# Mutations in a minibinder designed against EthD

The target is the EthD protein from Arthrobacter.

Target sequence: MDHTYSGVMLVTTTPQAGVDEAEFNAWYDNTHLAEIRERVPGIEAVERFRTQADGQPPRYLAVYRISRPASDILADMQGADLSDATPWFDAGEHPPVITSYDAVR

Starting minibinder sequence: SEKVKLAIKKQKLAEKVLDAAKNGDEEALRAAVSEVKSEEDLKNLINSLKFLLSYGARPDEENEDGSYDFEYIPYAGINLKELVAKVKEIYAQ

The predicted pose of the binder on its target:
């Protein structure tokens, strides 16, 4: 394990069709991220952004600053007994996309 | 890491369950659930189903440099609550 690891995990999502964006954001911020940050070690900060693109379903970006590799973060998320996210995310036409980058230091 | 390797193993069982559900294959579903031997394994399966249906991304294969590829696995159209109820029913038999 690299004691000095630093990186980012980027997660883009679209709300499921019919979901109100304000409710999606409240769930994301107050339930989903709260559980993740409580239960998954190595998440130093999370900030969320929305695309400015018009004419598309809304797309959101969550930027996680991480102190463990994204693969370890995702493995812990799998085991964290998180509340059901399936009513919230479009898993079909515009599914979640996860990418990660190591810090360049 | 060993944690990621374990997560991949758990995801493989969850994928069997999801494939069986997608195809309406009751025999395959029962066979997959029969691999669950404990309450801990049941919880792990349910957590894996939740993760795969929510994010669809998992570490797959360790590269030579120790990193992992992520593979998107689309399982749109499966209702998690209904599937979990069925899995628990089979496990209890």
């Amino acid at each position: 394990m690299d004691h000095t690891y630093s990186g980012v995990m980027l997660v883009t999502t679209t709300p499921q069709a019919g979901v109100d964006e304000a409710e999606f954001n409240a769930w994301y911020d107050n339930t989903h991220l709260a559980e993740i940050r409580e239960r998954v070690p190595g998440i130093e900060a999370v900030e969320r952004f929305r695309t400015q693109a018009d004419g598309q379903p809304p797309r959101y970006l969550a930027v996680y600053r991480i102190s463990r590799p994204a693969s370890d973060i995702l493995a812990d998320m799998q085991g964290a007994d998180l509340s059901d996210a399936t009513p919230w995310f479009d898993a079909g036409e515009h599914p979640p996309v996860i990418t990660s980058y190591d810090a360049v230091r | 890491s060993e944690k990621v390797k374990l997560a991949i193993k758990k995801q493989k069982l969850a994928e069997k369950v999801l494939d069986a559900a997608k195809n309406g294959d009751e025999e395959a579903l029962r066979a997959a659930v029969s691999e669950v031997k404990s309450e801990e394994d049941l919880k792990n399966l349910i957590n894996s189903l939740k993760f795969l249906l929510s994010y669809g991304a998992r570490p797959d294969e360790e590269n030579e440099d120790g990193s992992y590829d992520f593979e998107y696995i689309p399982y749109a159209g499966i209702n998690l609550k209904e599937l979990v109820a069925k899995v628990k029913e089979i496990y209890a038999q």

Every structure and effect described here is a computed prediction, with no binding measurements behind it.

## F51Y and F70L

The first mutant alters two aromatic residues of the starting design: Phe51 in helix 3, which rests against target Met77 and Gln78, and Phe70 in strand 2, which meets target Leu74. The modelled interface deteriorates, so the starting design remains the incumbent, the best design so far and the parent of the next mutant.

Tyr51 keeps the old contacts, but Leu70 has no steady partner. Elsewhere, binder Lys50 and Pro59 gain contact with target Asp84 and Ser71, respectively, while binder Lys3 leaves target Ala75. Losing the ring at position 70 is a plausible cause, though the mutations cannot be separated.

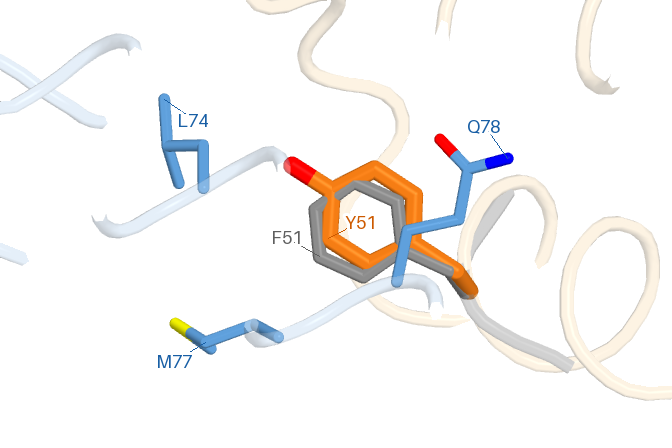
F51Y, with the old side chain in gray, the new one in orange, and target Leu74, Met77 and Gln78 in blue. Only one of the repeated predictions is pictured each time, with dashes for its possible hydrogen bonds; a bond that most other predictions lack is treated as absent in the text.

## V4M and K43F

Binder Val4 in helix 1 touches target Ser71, and binder Lys43 in helix 3 lies against target Asp81. With both replaced, the modelled interface deteriorates. Met4 and Phe43 keep the same partners, so the contacts offer no clear explanation, although removing a positive charge beside an aspartate may contribute.

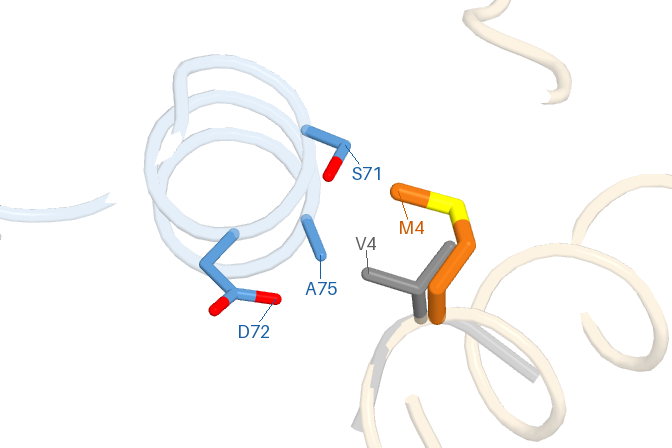
V4M beside target Ser71, Asp72 and Ala75.

## Y55H

Tyr55, in binder helix 3, hydrogen-bonds to target His32 and nestles among that residue, Met77, Phe89, Pro96 and Ile98. Histidine in its place makes the modelled interface deteriorate. His55 retains only Phe89, and binder Tyr68 loses target Ser71. The smaller, more polar ring probably cannot fill this largely hydrophobic pocket or reach the hydrogen-bond partner.

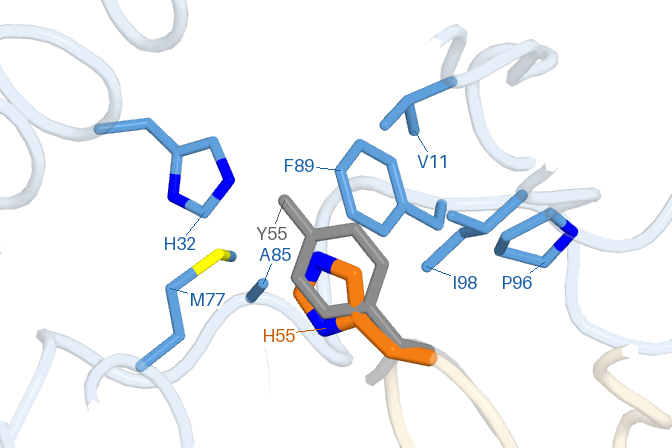
Y55H among target residues including His32, Met77, Phe89, Pro96 and Ile98.

## L53D and S54D

This mutant puts two aspartates into binder helix 3, where Leu53 grazes target Thr86 and Ala91, and Ser54 brushes target Ala85, Thr86, Phe89 and Pro96. The modelled interface deteriorates sharply, and the binder can no longer be placed reliably. Adjacent negative charges may be costly to shield from water, especially near a target loop that already carries Asp81 and Asp84.

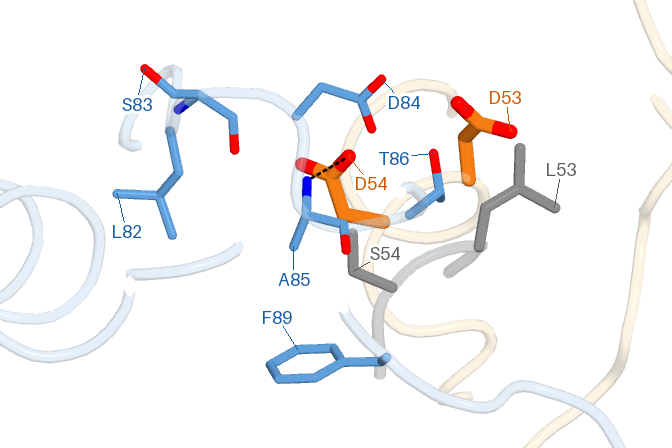
L53D and S54D near target Leu82 through Thr86 and Phe89.

## A7N

Ala7 in binder helix 1 sits against target Ala75 and makes a backbone hydrogen bond to target Gln78. When it becomes asparagine, the modelled interface deteriorates. Asn7 still touches Ala75 and now bonds to its backbone, but the link to Gln78 disappears. A small side chain seems better suited to this close approach between helices.

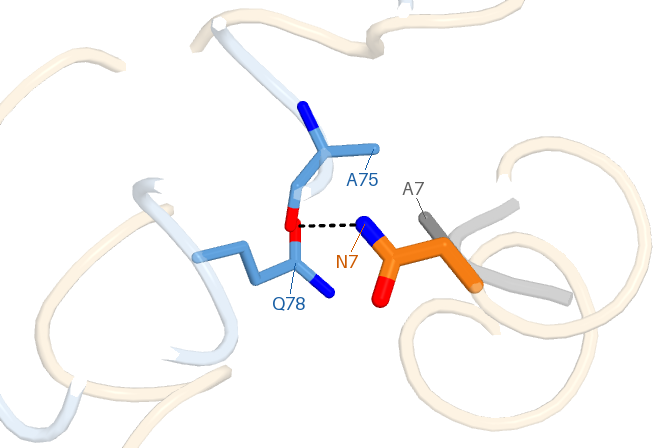
A7N with target Ala75 and Gln78.

## S48K and L80V

Binder Ser48 in helix 3 hydrogen-bonds to target Gln78, while binder Leu80 in helix 4 leans on target Asp84. The modelled interface of the double mutant deteriorates greatly, leaving no trustworthy arrangement to inspect. Lysine may be too long for the serine's place, and valine too short for the leucine's, but neither mutation is tested alone.

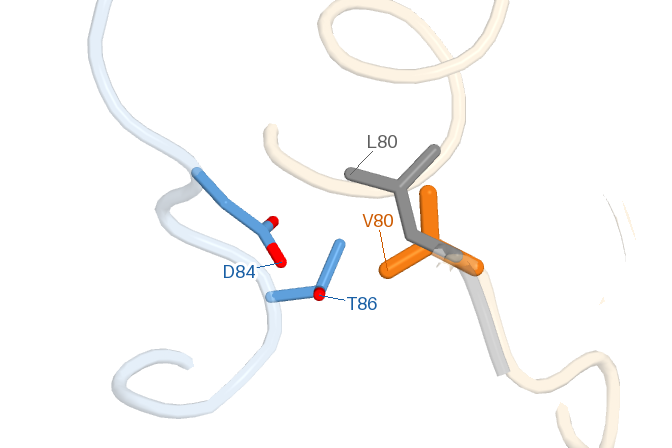
L80V near target Asp84 and Thr86.

## S54N and Y55L

Here the mutations fall on binder Ser54, which skims the target loop around Ala85 and Thr86, and binder Tyr55, which occupies the pocket beside target His32. A large deterioration of the modelled interface follows.

Asn54 touches Ala85 and hydrogen-bonds to the backbones of Ala85 and Thr86, whereas Leu55 keeps only target Ile98. In line with Y55H, the likely cost is an underfilled pocket, for which the new bonds do not appear to compensate.

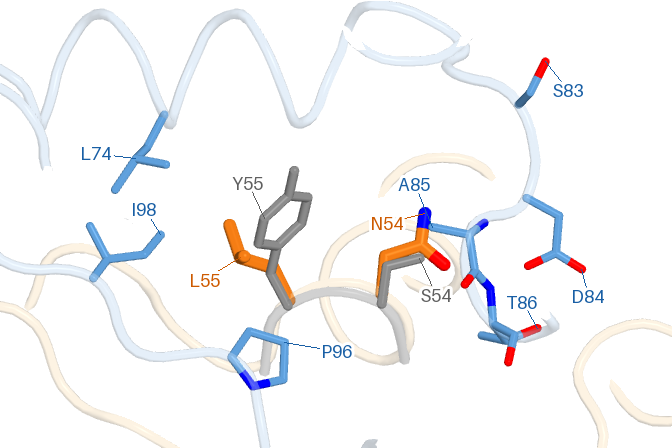
S54N and Y55L with target residues including Ala85, Thr86, Pro96 and Ile98.

## L80F

Binder Leu80, in contact with target Asp84, becomes phenylalanine. The modelled interface is essentially unchanged, and the incumbent stays. Phe80 reaches target Thr86 as well as Asp84, and binder Lys50 also meets Asp84. Extra nonpolar surface laid against these polar loop residues apparently adds little.

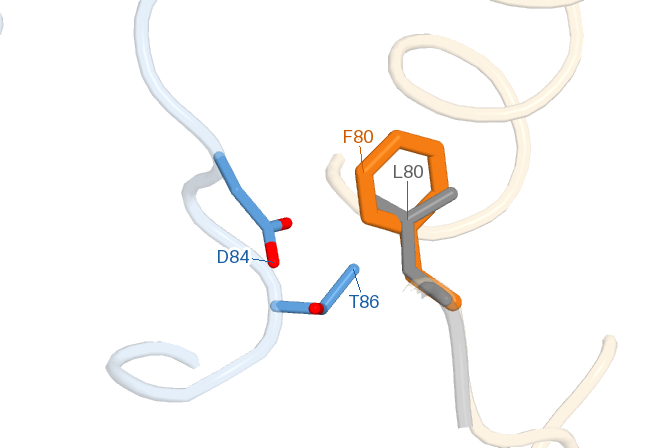
L80F beside target Asp84 and Thr86.

## F51A

This mutation removes the ring of binder Phe51 from its place against target Met77 and Gln78. The modelled interface deteriorates. Ala51 still touches Gln78 but no longer reaches Met77, which suggests that hydrophobic contact between the ring and the methionine is part of this position's value.

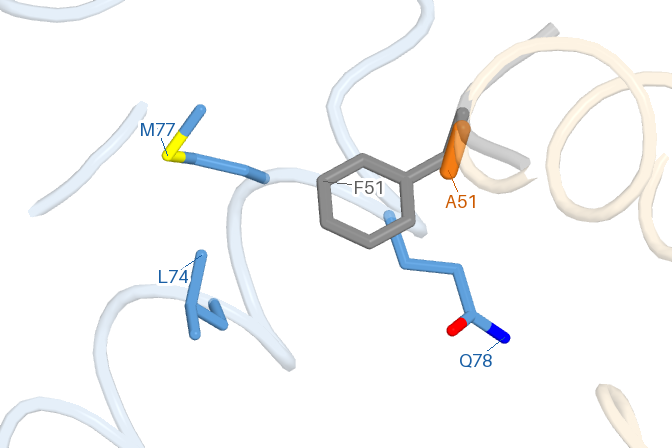
F51A facing target Leu74, Met77 and Gln78.

## F51E and L80V

Glutamate replaces binder Phe51, the partner of target Met77 and Gln78, and valine replaces binder Leu80 beside target Asp84. The modelled interface deteriorates severely, and the binder's position becomes uncertain. Burying a charge against methionine is a likely penalty. However, L80V also occurs with S48K in a similarly poor mutant, so it may share the responsibility.

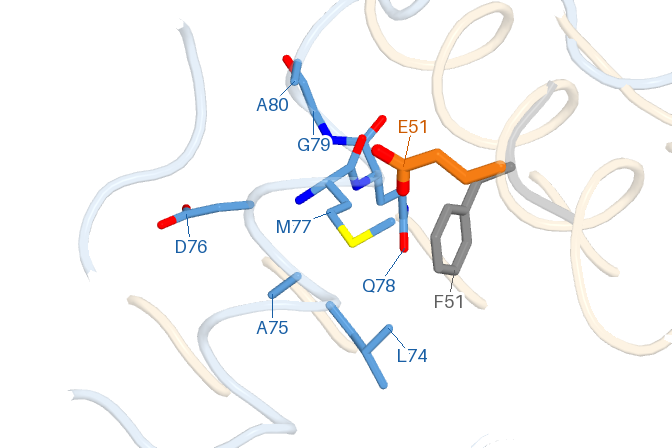
F51E, with the mutant laid onto the earlier design's pose, beside target Leu74 through Ala80.

## A7N and F51D

Both of these binder positions face one target helix, Ala7 at Ala75 and Gln78, and Phe51 at Met77 and Gln78. Mutating them together causes the modelled interface to deteriorate markedly, with no dependable pose. A7N alone does less harm, so the aspartate probably adds its own cost by bringing a charge to a site suited to a nonpolar ring.

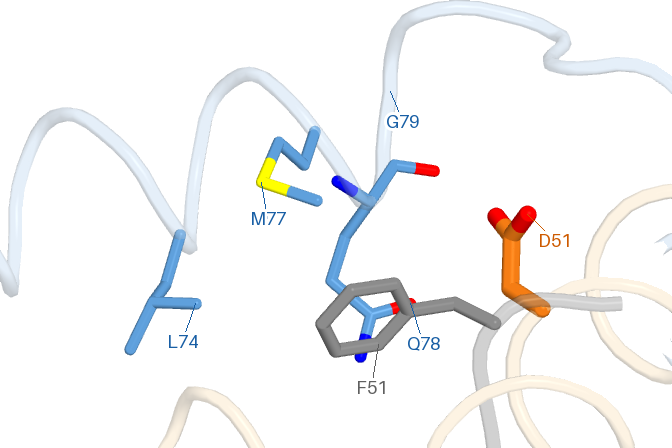
F51D with target Leu74, Met77, Gln78 and Gly79.

## P59F

Pro59, in binder strand 1, has no lasting contact with the target. With phenylalanine here the modelled interface improves, and this mutant becomes the incumbent. Phe59 lies across target Ser71, Leu74 and Ala75. The larger side chain appears to bridge a gap, covering a partly hydrophobic helix face that proline leaves unused.

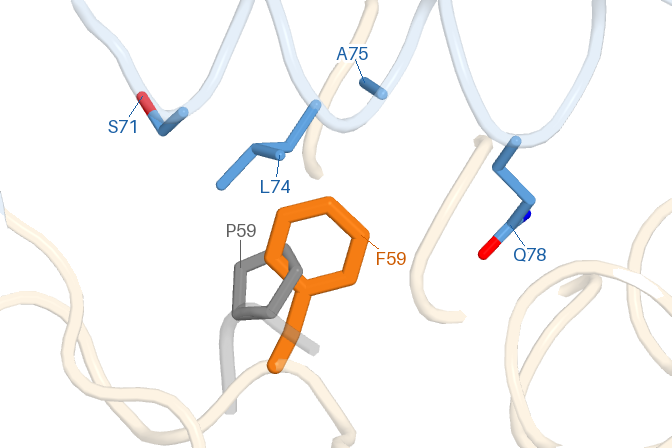
P59F beside target Ser71, Leu74, Ala75 and Gln78.

## Y72S

In the starting design, Tyr72 of binder strand 2 bonds to the backbone of target Ala91 and touches target Pro95, but in the incumbent it has no steady partner. On mutation to serine the modelled interface improves, and Y72S is carried forward with P59F.

Ser72 contacts target Ile98 and hydrogen-bonds to its backbone. Binder Pro74 gains target Ala91 and Pro95, and binder Val4 gains target Asp72, although binder Tyr55 loses target Pro96. Removing a bulky ring may let the binder settle closer to the target strand.

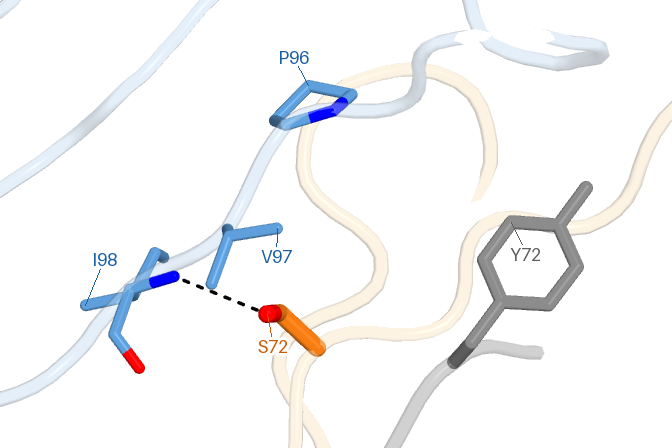
Y72S, with the old binder laid onto the new pose, near target Pro96, Val97 and Ile98.

## K43M

In the incumbent, binder Lys43 both touches target Asp81 and forms a salt bridge with it. Methionine offers similar length without the charge, and the modelled interface deteriorates. Met43 finds no stable partner. Other contacts shift too, with binder Tyr55 and Phe70 both losing target Ile98. The result suggests that the positive charge matters, consistent with the earlier mutant containing K43F.

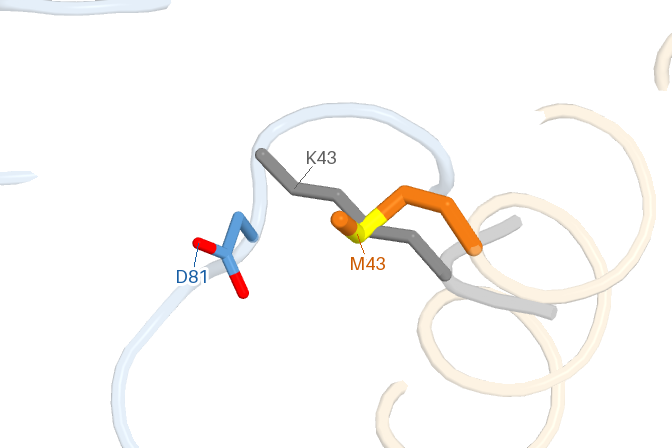
K43M next to target Asp81.

## L52I

Leu52 in binder helix 3 makes no persistent contact with the target. Exchanging it for isoleucine makes the modelled interface deteriorate. Ile52 likewise has no partner, but binder Val4 loses target Asp72 and binder Pro74 loses target Ala91 and Pro95, while binder Lys50 gains target Asp84. The effect seems indirect, perhaps because branching nearer the backbone disturbs the binder's own packing.

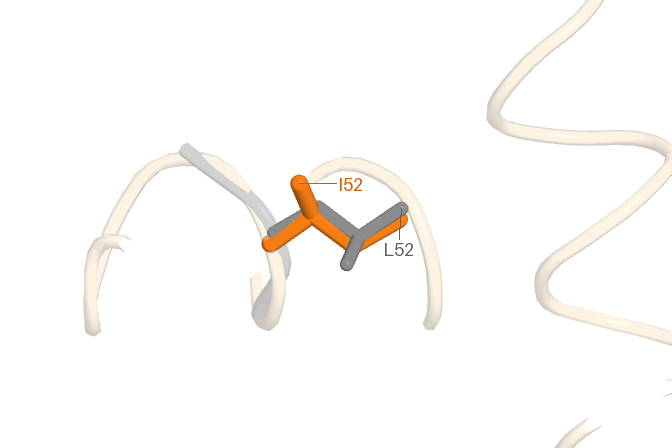
L52I, with no target residue close enough to be drawn.

## P74I

Binder Pro74, a loop residue resting on target Ala91 and Pro95, becomes isoleucine. The modelled interface holds about level, and proline is retained. Ile74 only brushes those residues and target Gly92. Binder Ser54 and Phe70 gain target Thr86 and Ser71, respectively, while binder Tyr55 and Phe70 lose target Ile98, so gains and losses may roughly cancel.

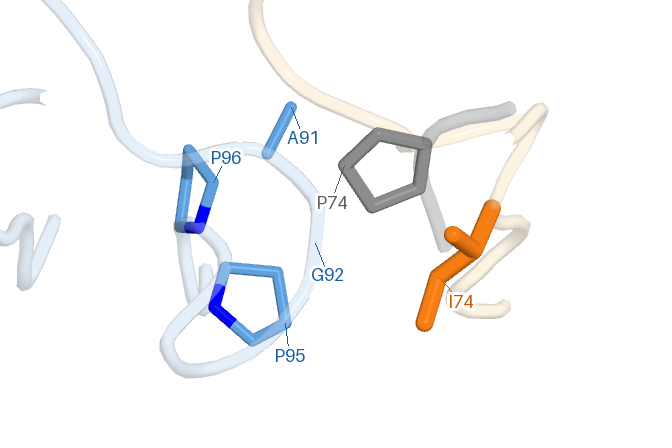
P74I near target Ala91, Gly92, Pro95 and Pro96.

## K50R

Lys50 in binder helix 3 forms a salt bridge with target Asp81 and a hydrogen bond to the backbone of target Leu82. Arginine leaves the modelled interface much as it is, and is not adopted. Arg50 preserves both interactions and adds contact with target Asp84, while binder Asn47 and Pro74 lose target Asp81 and Ala91, respectively. Either long, positive side chain seems able to serve.

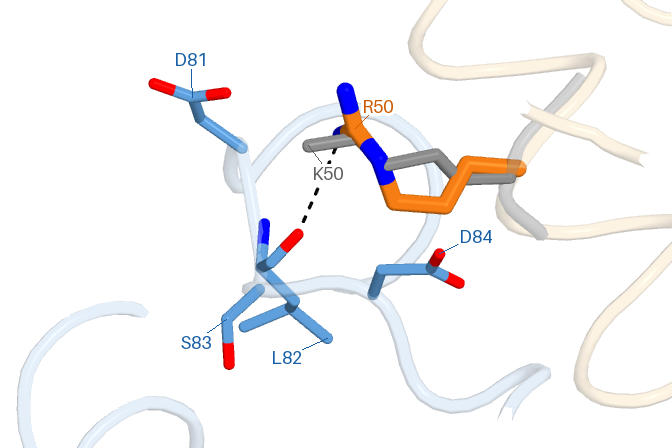
K50R with target Asp81, Leu82, Ser83 and Asp84.

## E27A and A57V

Binder Glu27 in helix 2 has no steady target partner, whereas binder Ala57 in strand 1 touches target Leu74. The modelled interface improves, and both mutations enter the incumbent.

Ala27 remains without a partner, and Val57 keeps Leu74. Binder Ser48 loses its packing against target Gln78 but retains the hydrogen bond. Valine may fit the leucine more snugly, although an indirect contribution from E27A cannot be excluded.

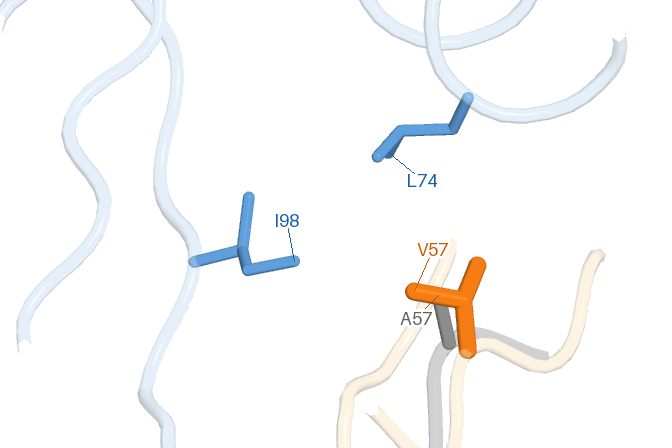
A57V beside target Leu74 and Ile98.

## F51G and Y55L

Binder Phe51 now contacts target Leu74, Met77 and Gln78, and binder Tyr55 sits among target His32, Met77, Phe89, Pro96 and Ile98. With both rings replaced, the modelled interface deteriorates and the incumbent stands.

Gly51 has no steady contact, and Leu55 keeps Phe89, Pro96 and Ile98 but loses His32 and Met77. Binder Ala7 also parts from target Ala75 and Gln78, and binder Lys3 no longer lies near the like charge of target Arg68. As earlier mutants suggest, smaller side chains probably leave this surface poorly covered.

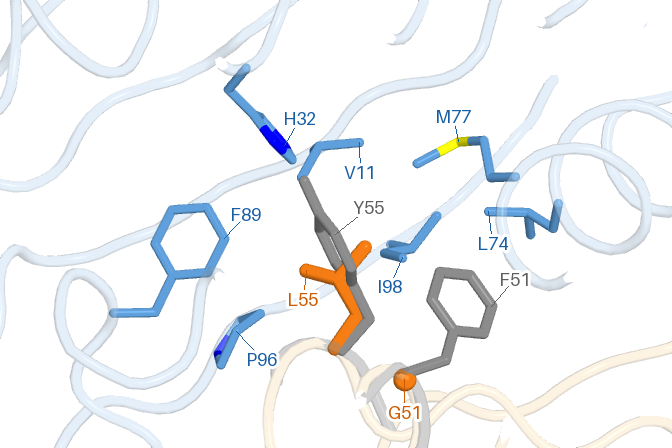
F51G and Y55L among target residues including His32, Leu74, Met77, Phe89 and Ile98.

## The final design

The best design overall carries E27A, A57V, P59F and Y72S. Its modelled interface is greatly improved over that of the starting design and is predicted with confidence.

Final sequence: SEKVKLAIKKQKLAEKVLDAAKNGDEAALRAAVSEVKSEEDLKNLINSLKFLLSYGVRFDEENEDGSYDFESIPYAGINLKELVAKVKEIYAQ

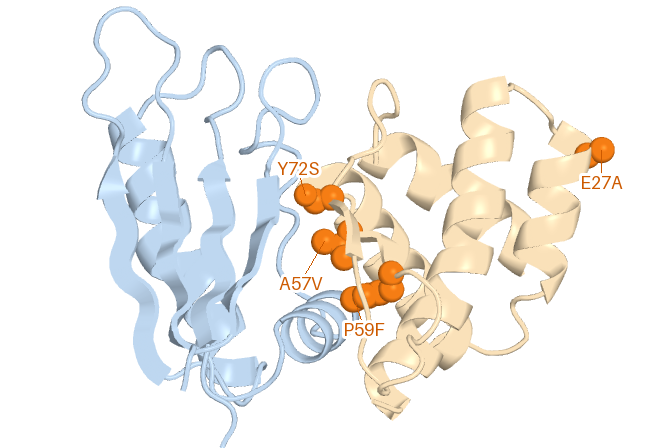
The whole final complex, with the target in pale blue, the binder in pale orange and side chains that differ from the start as orange spheres.

## What the predictions favor against EthD

The predictions favor an aromatic center on binder helix 3: phenylalanine at position 51 against target Leu74, Met77 and Gln78, and tyrosine at 55 filling the neighboring pocket and bonding to target His32. Nonpolar strand residues extend this patch around target Leu74. The evidence is clearest for binder Phe59, since positions 57 and 70 are varied only alongside other mutations.

Around this center, the models prefer small side chains where the chains approach closely, namely binder Ala7 against target Ala75 and binder Ser72 at the backbone of target Ile98. Binder Ser48 also supplies a hydrogen bond to target Gln78. Target Asp81 is best met by positive charge, with lysine at binder position 43 and either lysine or arginine at 50.

Larger nonpolar residues at binder positions 74 and 80 bring no predicted gain in the mutants tried, and leucine is preferred to isoleucine at 52 despite having no steady target contact. The predictions argue against shrinking Phe51 or Tyr55, neutralizing Lys43 or pairing S48K with L80V. They also warn against acidic residues at binder positions 51, 53 and 54, since every mutant carrying them, always with two mutations at once, loses a reliable pose.